# Redesigning a minibinder for a Drosophila maleylacetoacetate isomerase

The target was the GST C-terminal domain of probable maleylacetoacetate isomerase 2 from Drosophila melanogaster.

Target sequence: DVHKRAKVREIVEIICSGIQPLQNLIVLIHVGEEKKKEWAQHWITRGFRAVEKALSTSAGKYCVGDEISMADCCLVPQVFNARRFHVDLRPYPIILRIDRELESNPAFRAAHPSNQPDCPP

Starting minibinder: GPRYVRFVDRNGNRYVQLYRPPPRRSPALRPFFELIARILDLDSVDDIPDEVIDRIFGSYGPYSTVRRLQ

Nothing was measured in the lab, and all structures and binding effects are computational predictions.

## Round 1: V52T and R67L

In the binder, V52 of helix 2 grazed target M70, while R67 of strand 3 had no lasting contact. Relative to the starting design, the variant was predicted to bind about the same and was not kept. T52 still grazed M70 and L67 stayed free, suggesting that both sites were peripheral.

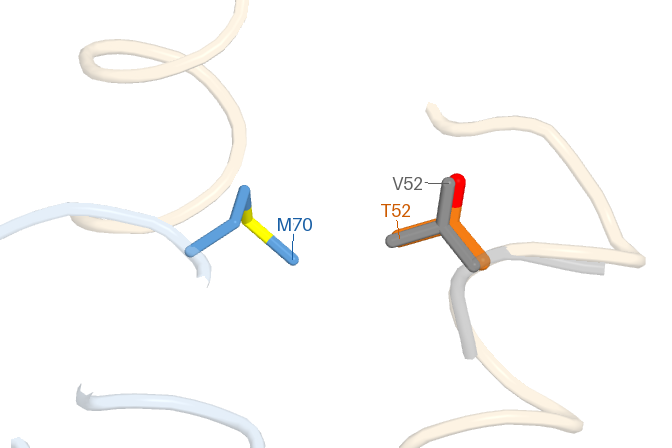
V52T beside target M70, with the old side chain in gray, the new one in orange and target residues in blue. Only one of the repeated predictions is pictured each time, with dashes for its possible hydrogen bonds; the description keeps to bonds found in a majority of the models.

## Round 2: I56Y and F57V

In helix 2, I56 rested against target C73 and F57 brushed target A111. In predicted binding, this pair was a step backward. Y56 reached M70 as well as C73, but V57 lost contact, and binder L35 left target I68. The larger ring may have unsettled the neighboring helix, though either replacement could have been responsible.

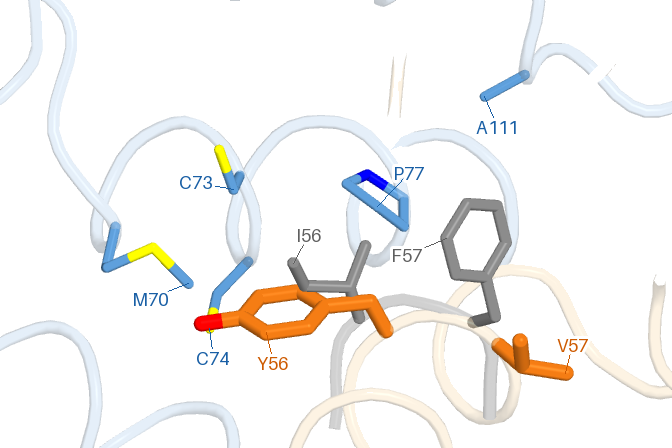
I56Y and F57V with target M70, C73, P77 and A111.

## Round 3: Y15F and Y63L

Y15, on strand 2, skimmed target E33, and loop residue Y63 skimmed target A111 and Q116. Set against the working design, the variant's computed binding was about equal. The binder shifted, with F15 meeting P120 and L63 just reaching A111. Neither tyrosine hydroxyl seemed essential at this stage.

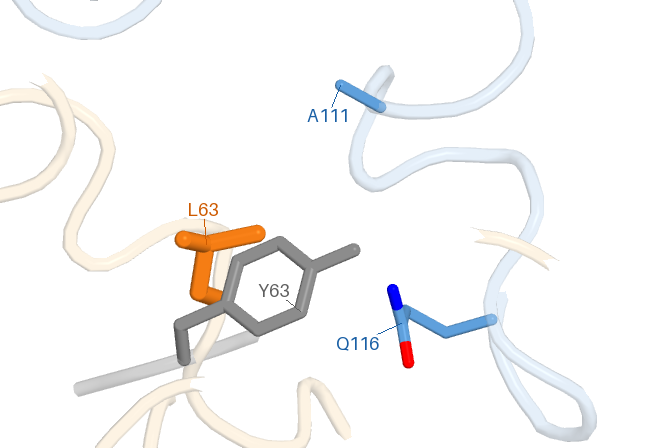
Y63L near target A111 and Q116.

## Round 4: D54L and P62V

D54 in helix 2 had no regular partner, while loop residue P62 lay against target P113. The variant was predicted to be neither much stronger nor much weaker. L54 grazed target Q20, and V62 traded P113 for a light touch on P120, so the proline's contact looked dispensable.

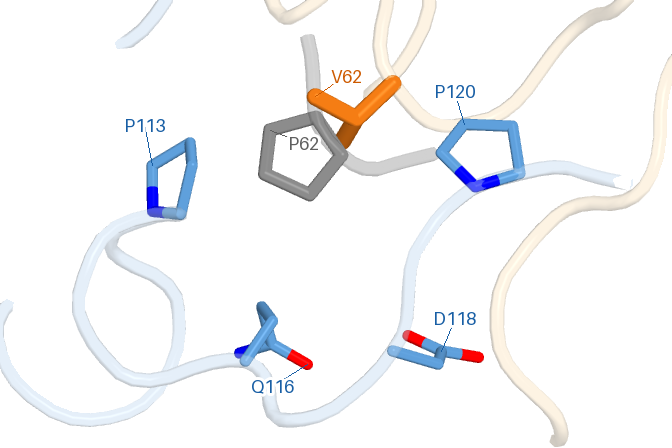
P62V with target P113, Q116, D118 and P120.

## Round 5: I56W and G58T

These helix 2 replacements changed I56, which leaned on target C73, and G58, which had no stable contact. Together they impaired modelled binding. W56 hydrogen-bonded to the C73 backbone and spread across target V76, P77, F108 and A111, while T58 stayed free. The added contacts did not explain the loss. As with tyrosine, a large ring at 56 may have fitted poorly, although threonine's modest helix preference could also have mattered.

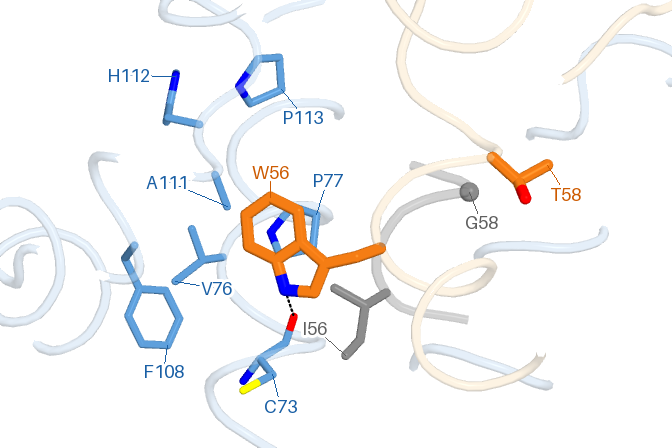
I56W and G58T with target C73, V76, P77, F108 and A111.

## Round 6: F32Q and Y63W

F32, in helix 1, nestled among target C73, A107, F108 and A111, while Y63 lightly touched target A111 and Q116. Following these replacements, the complex showed severely impaired predicted binding, and the binder could not be placed reliably. A polar amide in that hydrophobic patch was the likely problem, though tryptophan may have contributed.

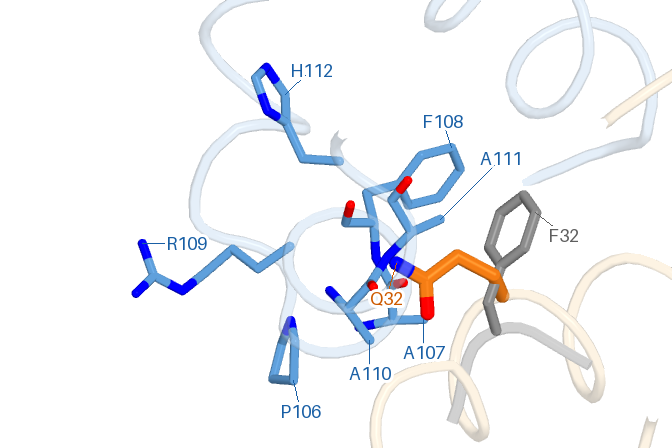
F32Q near target A107, F108 and A111, with the variant overlaid on the earlier design's pose.

## Round 7: F32I and R67H

F32, with its hydrophobic contacts, was replaced alongside the unengaged R67. Relative to the working design, this variant was predicted to bind worse. I32 held target A107, F108 and A111 but missed C73, and H67 found no partner. Hydrophobicity alone was apparently insufficient without phenylalanine's reach.

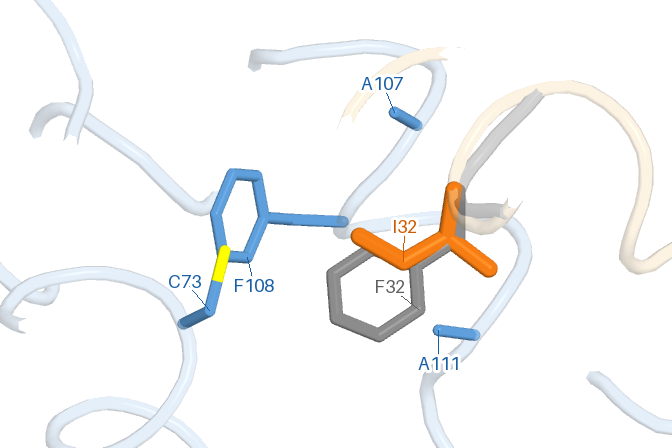
F32I with target C73, A107, F108 and A111.

## Round 8: R55K and R67F

R55, in helix 2, formed a salt bridge with target E13, lay against C16 and hydrogen-bonded to S17. R67 had no such partners. In computed binding, the pair was neither a real gain nor a loss. K55 lost E13 and S17 but retained C16, and its backbone hydrogen-bonded to target Q20. F67 remained free. The salt bridge may have been worth little, as is common when water competes for charged groups.

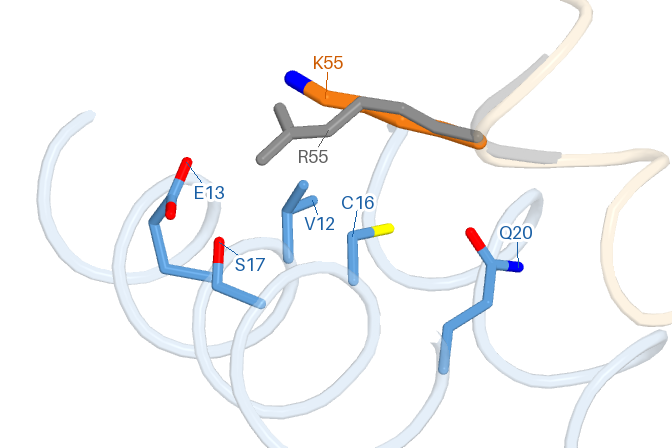
R55K with target E13, C16, S17 and Q20.

## Round 9: F32Q and L35V

F32 and its helix 1 neighbor L35 shared target A107 and F108, with L35 also reaching target I68. Against the working design, predicted binding was far inferior, and no dependable bound arrangement emerged. A second collapse with Q32 reinforced the case for phenylalanine, though shortening L35 could have added to the damage.

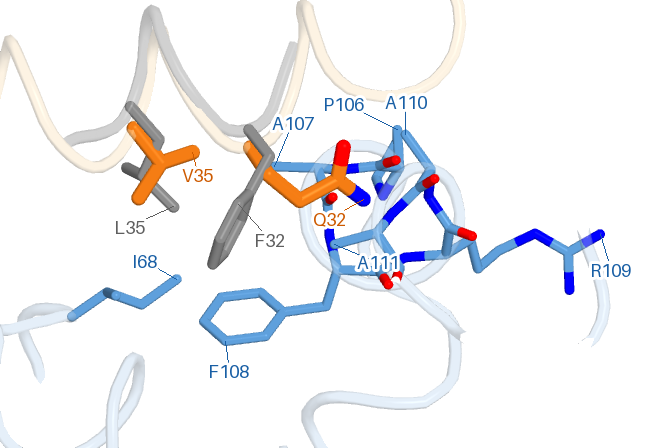
F32Q and L35V near target I68, A107, F108 and A111, with the variant overlaid on the earlier design's pose.

## Round 10: L29F and I39H

Loop residue L29 sat against target A111, and I39 in helix 1 covered target I68, S69 and M70. The variant was predicted to be a much weaker binder, with its position on the target uncertain. Either ring might have crowded its site, and histidine also brought polarity to a largely greasy surface.

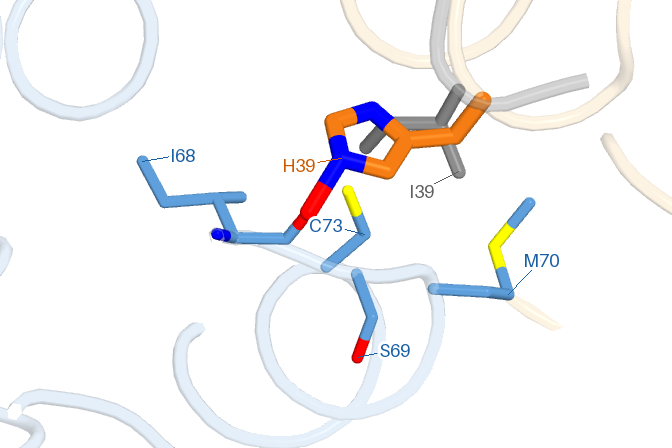
I39H with target I68, S69, M70 and C73.

## Round 11: Q17L and L29A

Q17, on strand 2, touched target L25, and L29 touched target A111. This pair improved predicted binding and became the working design. L17 covered both L25 and I26, a natural match for leucine. A29 only skimmed target A110 and Q116, while binder F57 settled against A111 and binder P22 against Q116. Better hydrophobic coverage, relief of crowding or both may have helped.

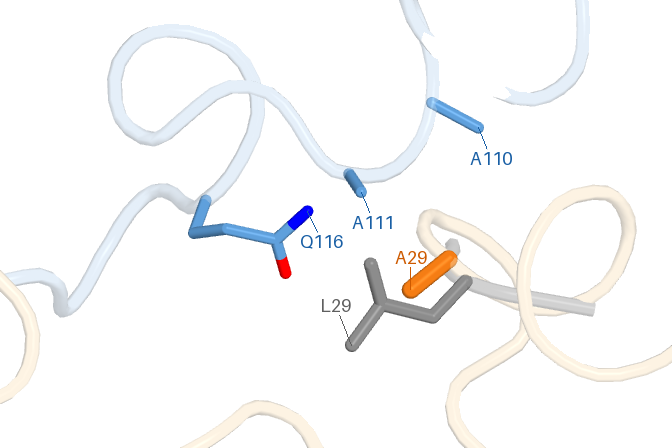
L29A with target A110, A111 and Q116.

## Round 12: F7M and T65F

F7, on strand 1, now rested on target I26 and I29, and T65, on strand 3, met target P120. Following the replacements, modelled binding was essentially unchanged. M7 lost contact, whereas F65 lay against target P113 and Q116 and binder P62 reached target L28. Gains and losses may have cancelled.

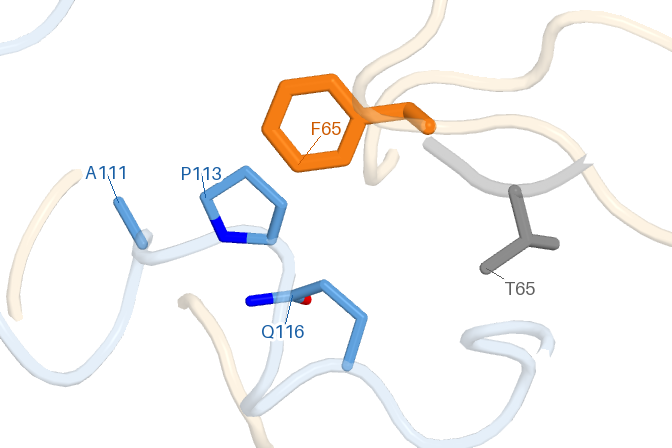
T65F near target A111, P113 and Q116, with the old binder overlaid on the new pose.

## Round 13: I36L and V66A

I36, in helix 1, grazed target M70 and C73, while V66, on strand 3, now touched target I29. Relative to the working design, the variant was predicted to bind better, and both replacements were carried forward. L36 kept the same light contacts, A66 met target L25, and binder V52 took over from I39 against M70. Leucine's helix preference or alanine's smaller size may have eased the fit, but neither was tested alone.

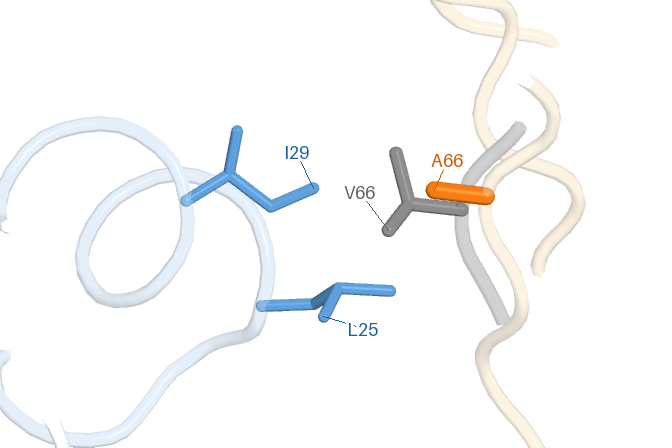
V66A with target L25 and I29.

## Round 14: V52I and S59D

In helix 2, V52 leaned on target M70, while S59 hydrogen-bonded to target Q20 and Q78 and touched P77. In predicted binding, this was a large step backward. I52 retained M70, but D59 lost the serine's contacts, leaving a backbone hydrogen bond to target N24. Since position 52 had tolerated threonine, a larger, charged residue at the polar site of 59 was the likelier cause.

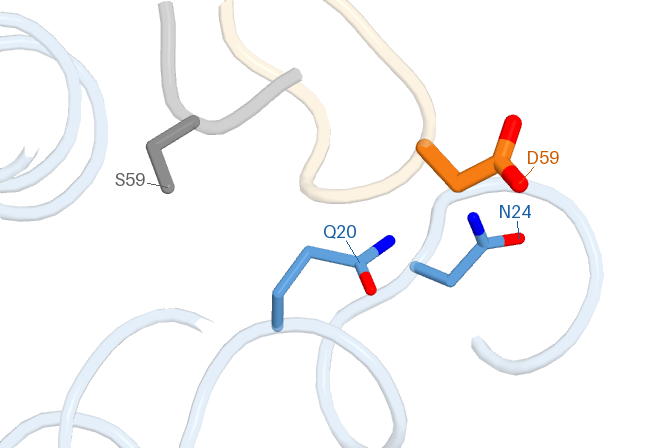
S59D near target Q20 and N24, with the old binder overlaid on the new pose.

## Round 15: R10F and Y60I

Both sites lay in loops. R10 hydrogen-bonded to the backbone of target V31, and Y60 lay across target P77, F80 and P113. Compared with the working design, computed binding was far poorer. I60 kept those partners, and F10 traded the hydrogen bond for contact with target I29. The binder shifted, pulling F7 off target I26 and I29, and L17 off I26. Either original side chain may have helped to position the sheet.

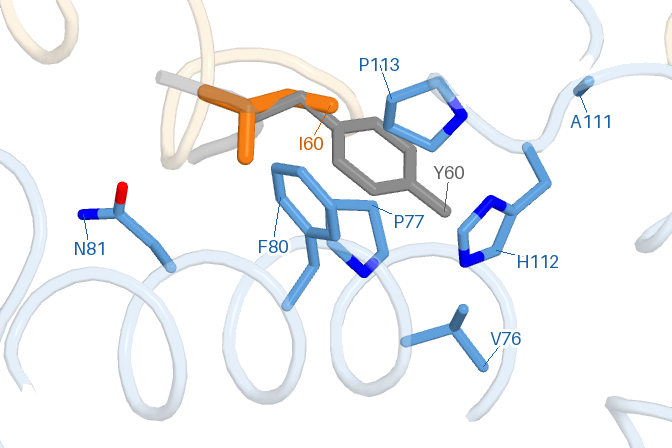
Y60I with target P77, F80, N81 and P113.

## Round 16: A28I and F32V

Loop residue A28 brushed target A110, N115 and Q116, while F32 still occupied the patch around target F108. The variant was expected to bind much more weakly and had no reliable placement. Valine probably left the patch underfilled, consistent with the other F32 replacements, although I28 may also have crowded the loop.

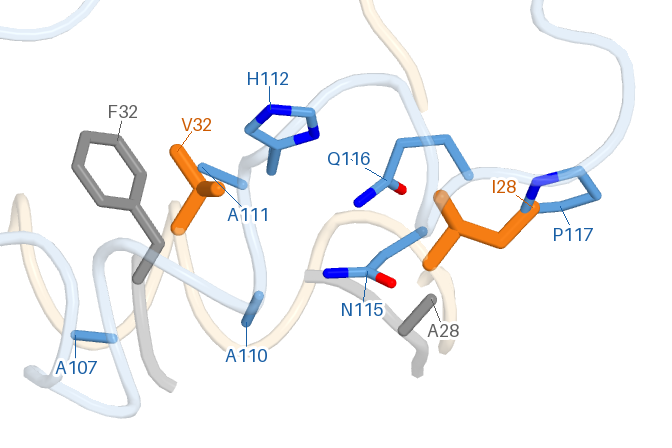
F32V and A28I near target A107, A110, A111 and Q116, with the variant overlaid on the earlier design's pose.

## Round 17: Y60F and Y63A

Y60 covered target P77, F80 and P113. By now, Y63 hydrogen-bonded to the target A111 backbone and rested on P113 and Q116. The pair sharply impaired predicted binding. F60 kept its partners, but A63 merely grazed target F85, and the binder shifted away from target I26. Leucine had been tolerated at 63 earlier, so either Y63 had grown more important or alanine may have been too small. The loss of Y60's hydroxyl could also have counted.

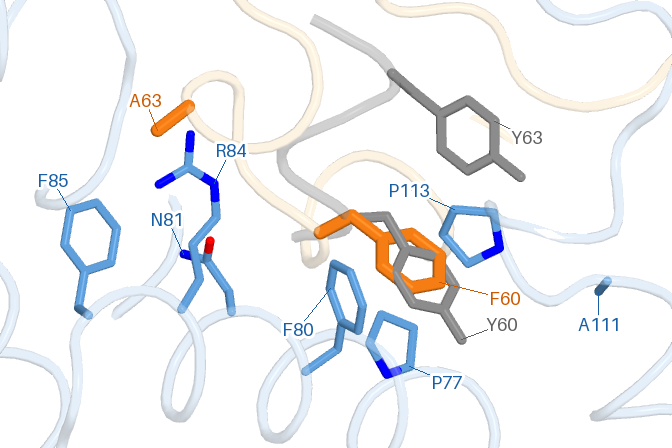
Y60F and Y63A with target P77, F80, F85, A111 and P113.

## Round 18: I39F and T65W

I39 sat against target I68 and S69, and T65 against target P120. Following these replacements, modelled binding fell steeply, leaving no trustworthy picture of the complex. Position 65 had accepted phenylalanine, while histidine at 39 had accompanied a similar collapse. That pointed to poor tolerance for rings at 39, without clearing tryptophan.

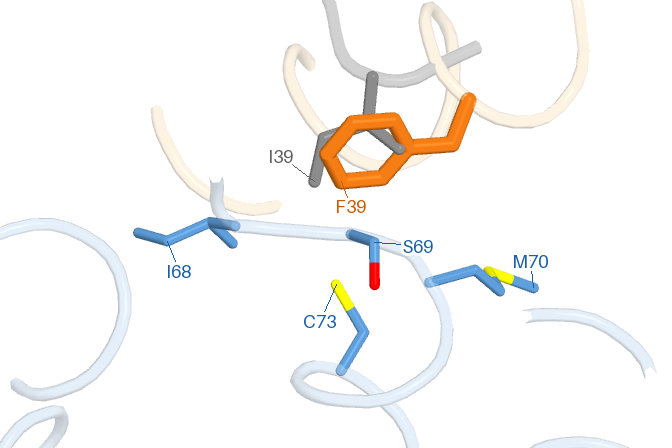
I39F with target I68, S69, M70 and C73.

## Round 19: A29Y and L40Y

A29 skimmed target A110 and Q116, and L40, in helix 1, touched target M70. Relative to the working design, the variant was predicted to bind far worse. Y29 met A111 and Q116 and Y40 retained M70, but the binder shifted. Its F7, P22 and I39 lost target I26, Q116 and I68, respectively. Either tyrosine may have wedged the surfaces apart.

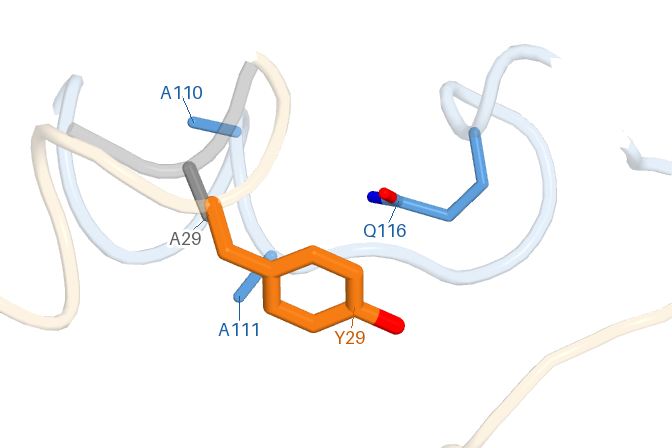
A29Y with target A110, A111 and Q116.

## The final design

The best design came from round 13 and carried Q17L, L29A, I36L and V66A. It was predicted to bind far better than the start, with a confidently modelled interface.

Final sequence: GPRYVRFVDRNGNRYVLLYRPPPRRSPAARPFFELLARILDLDSVDDIPDEVIDRIFGSYGPYSTARRLQ

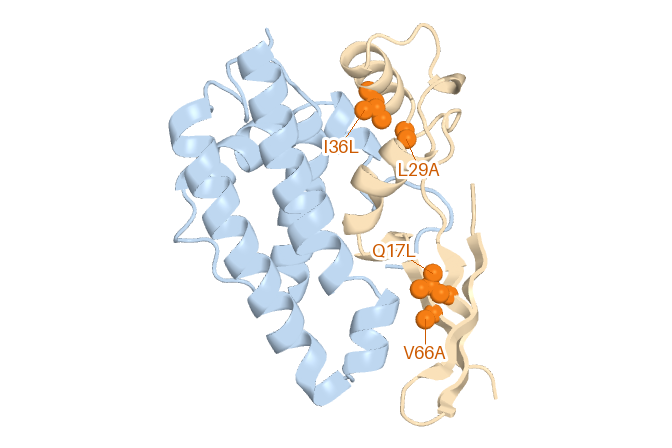
The final complex, with the target in pale blue, the binder in pale orange and side chains that differ from the start as orange spheres.

## What this target wants

Because replacements came in pairs, preferences at single positions were inferences. The predictions most consistently favored binder F32 against target C73, A107, F108 and A111. They also favored aliphatic binder residues L35, I39, L40 and I56 along the surface formed by target I68, M70 and C73.

Elsewhere, the favored binder had a small, neutral S59 hydrogen-bonding to target Q20 and Q78, Y60 over target P77, F80 and P113, and Y63 reaching the target A111 backbone. Hydrophobic L17 covered target L25 and I26, R10 bonded to the target V31 backbone, and alanine suited binder positions 29 and 66. Binder position 67 looked permissive, and lysine could stand in for R55.

The predictions argued against smaller or polar residues at binder position 32, aspartate at 59, and rings at 29, 39 or 56, even where the extra bulk made more contact with the target.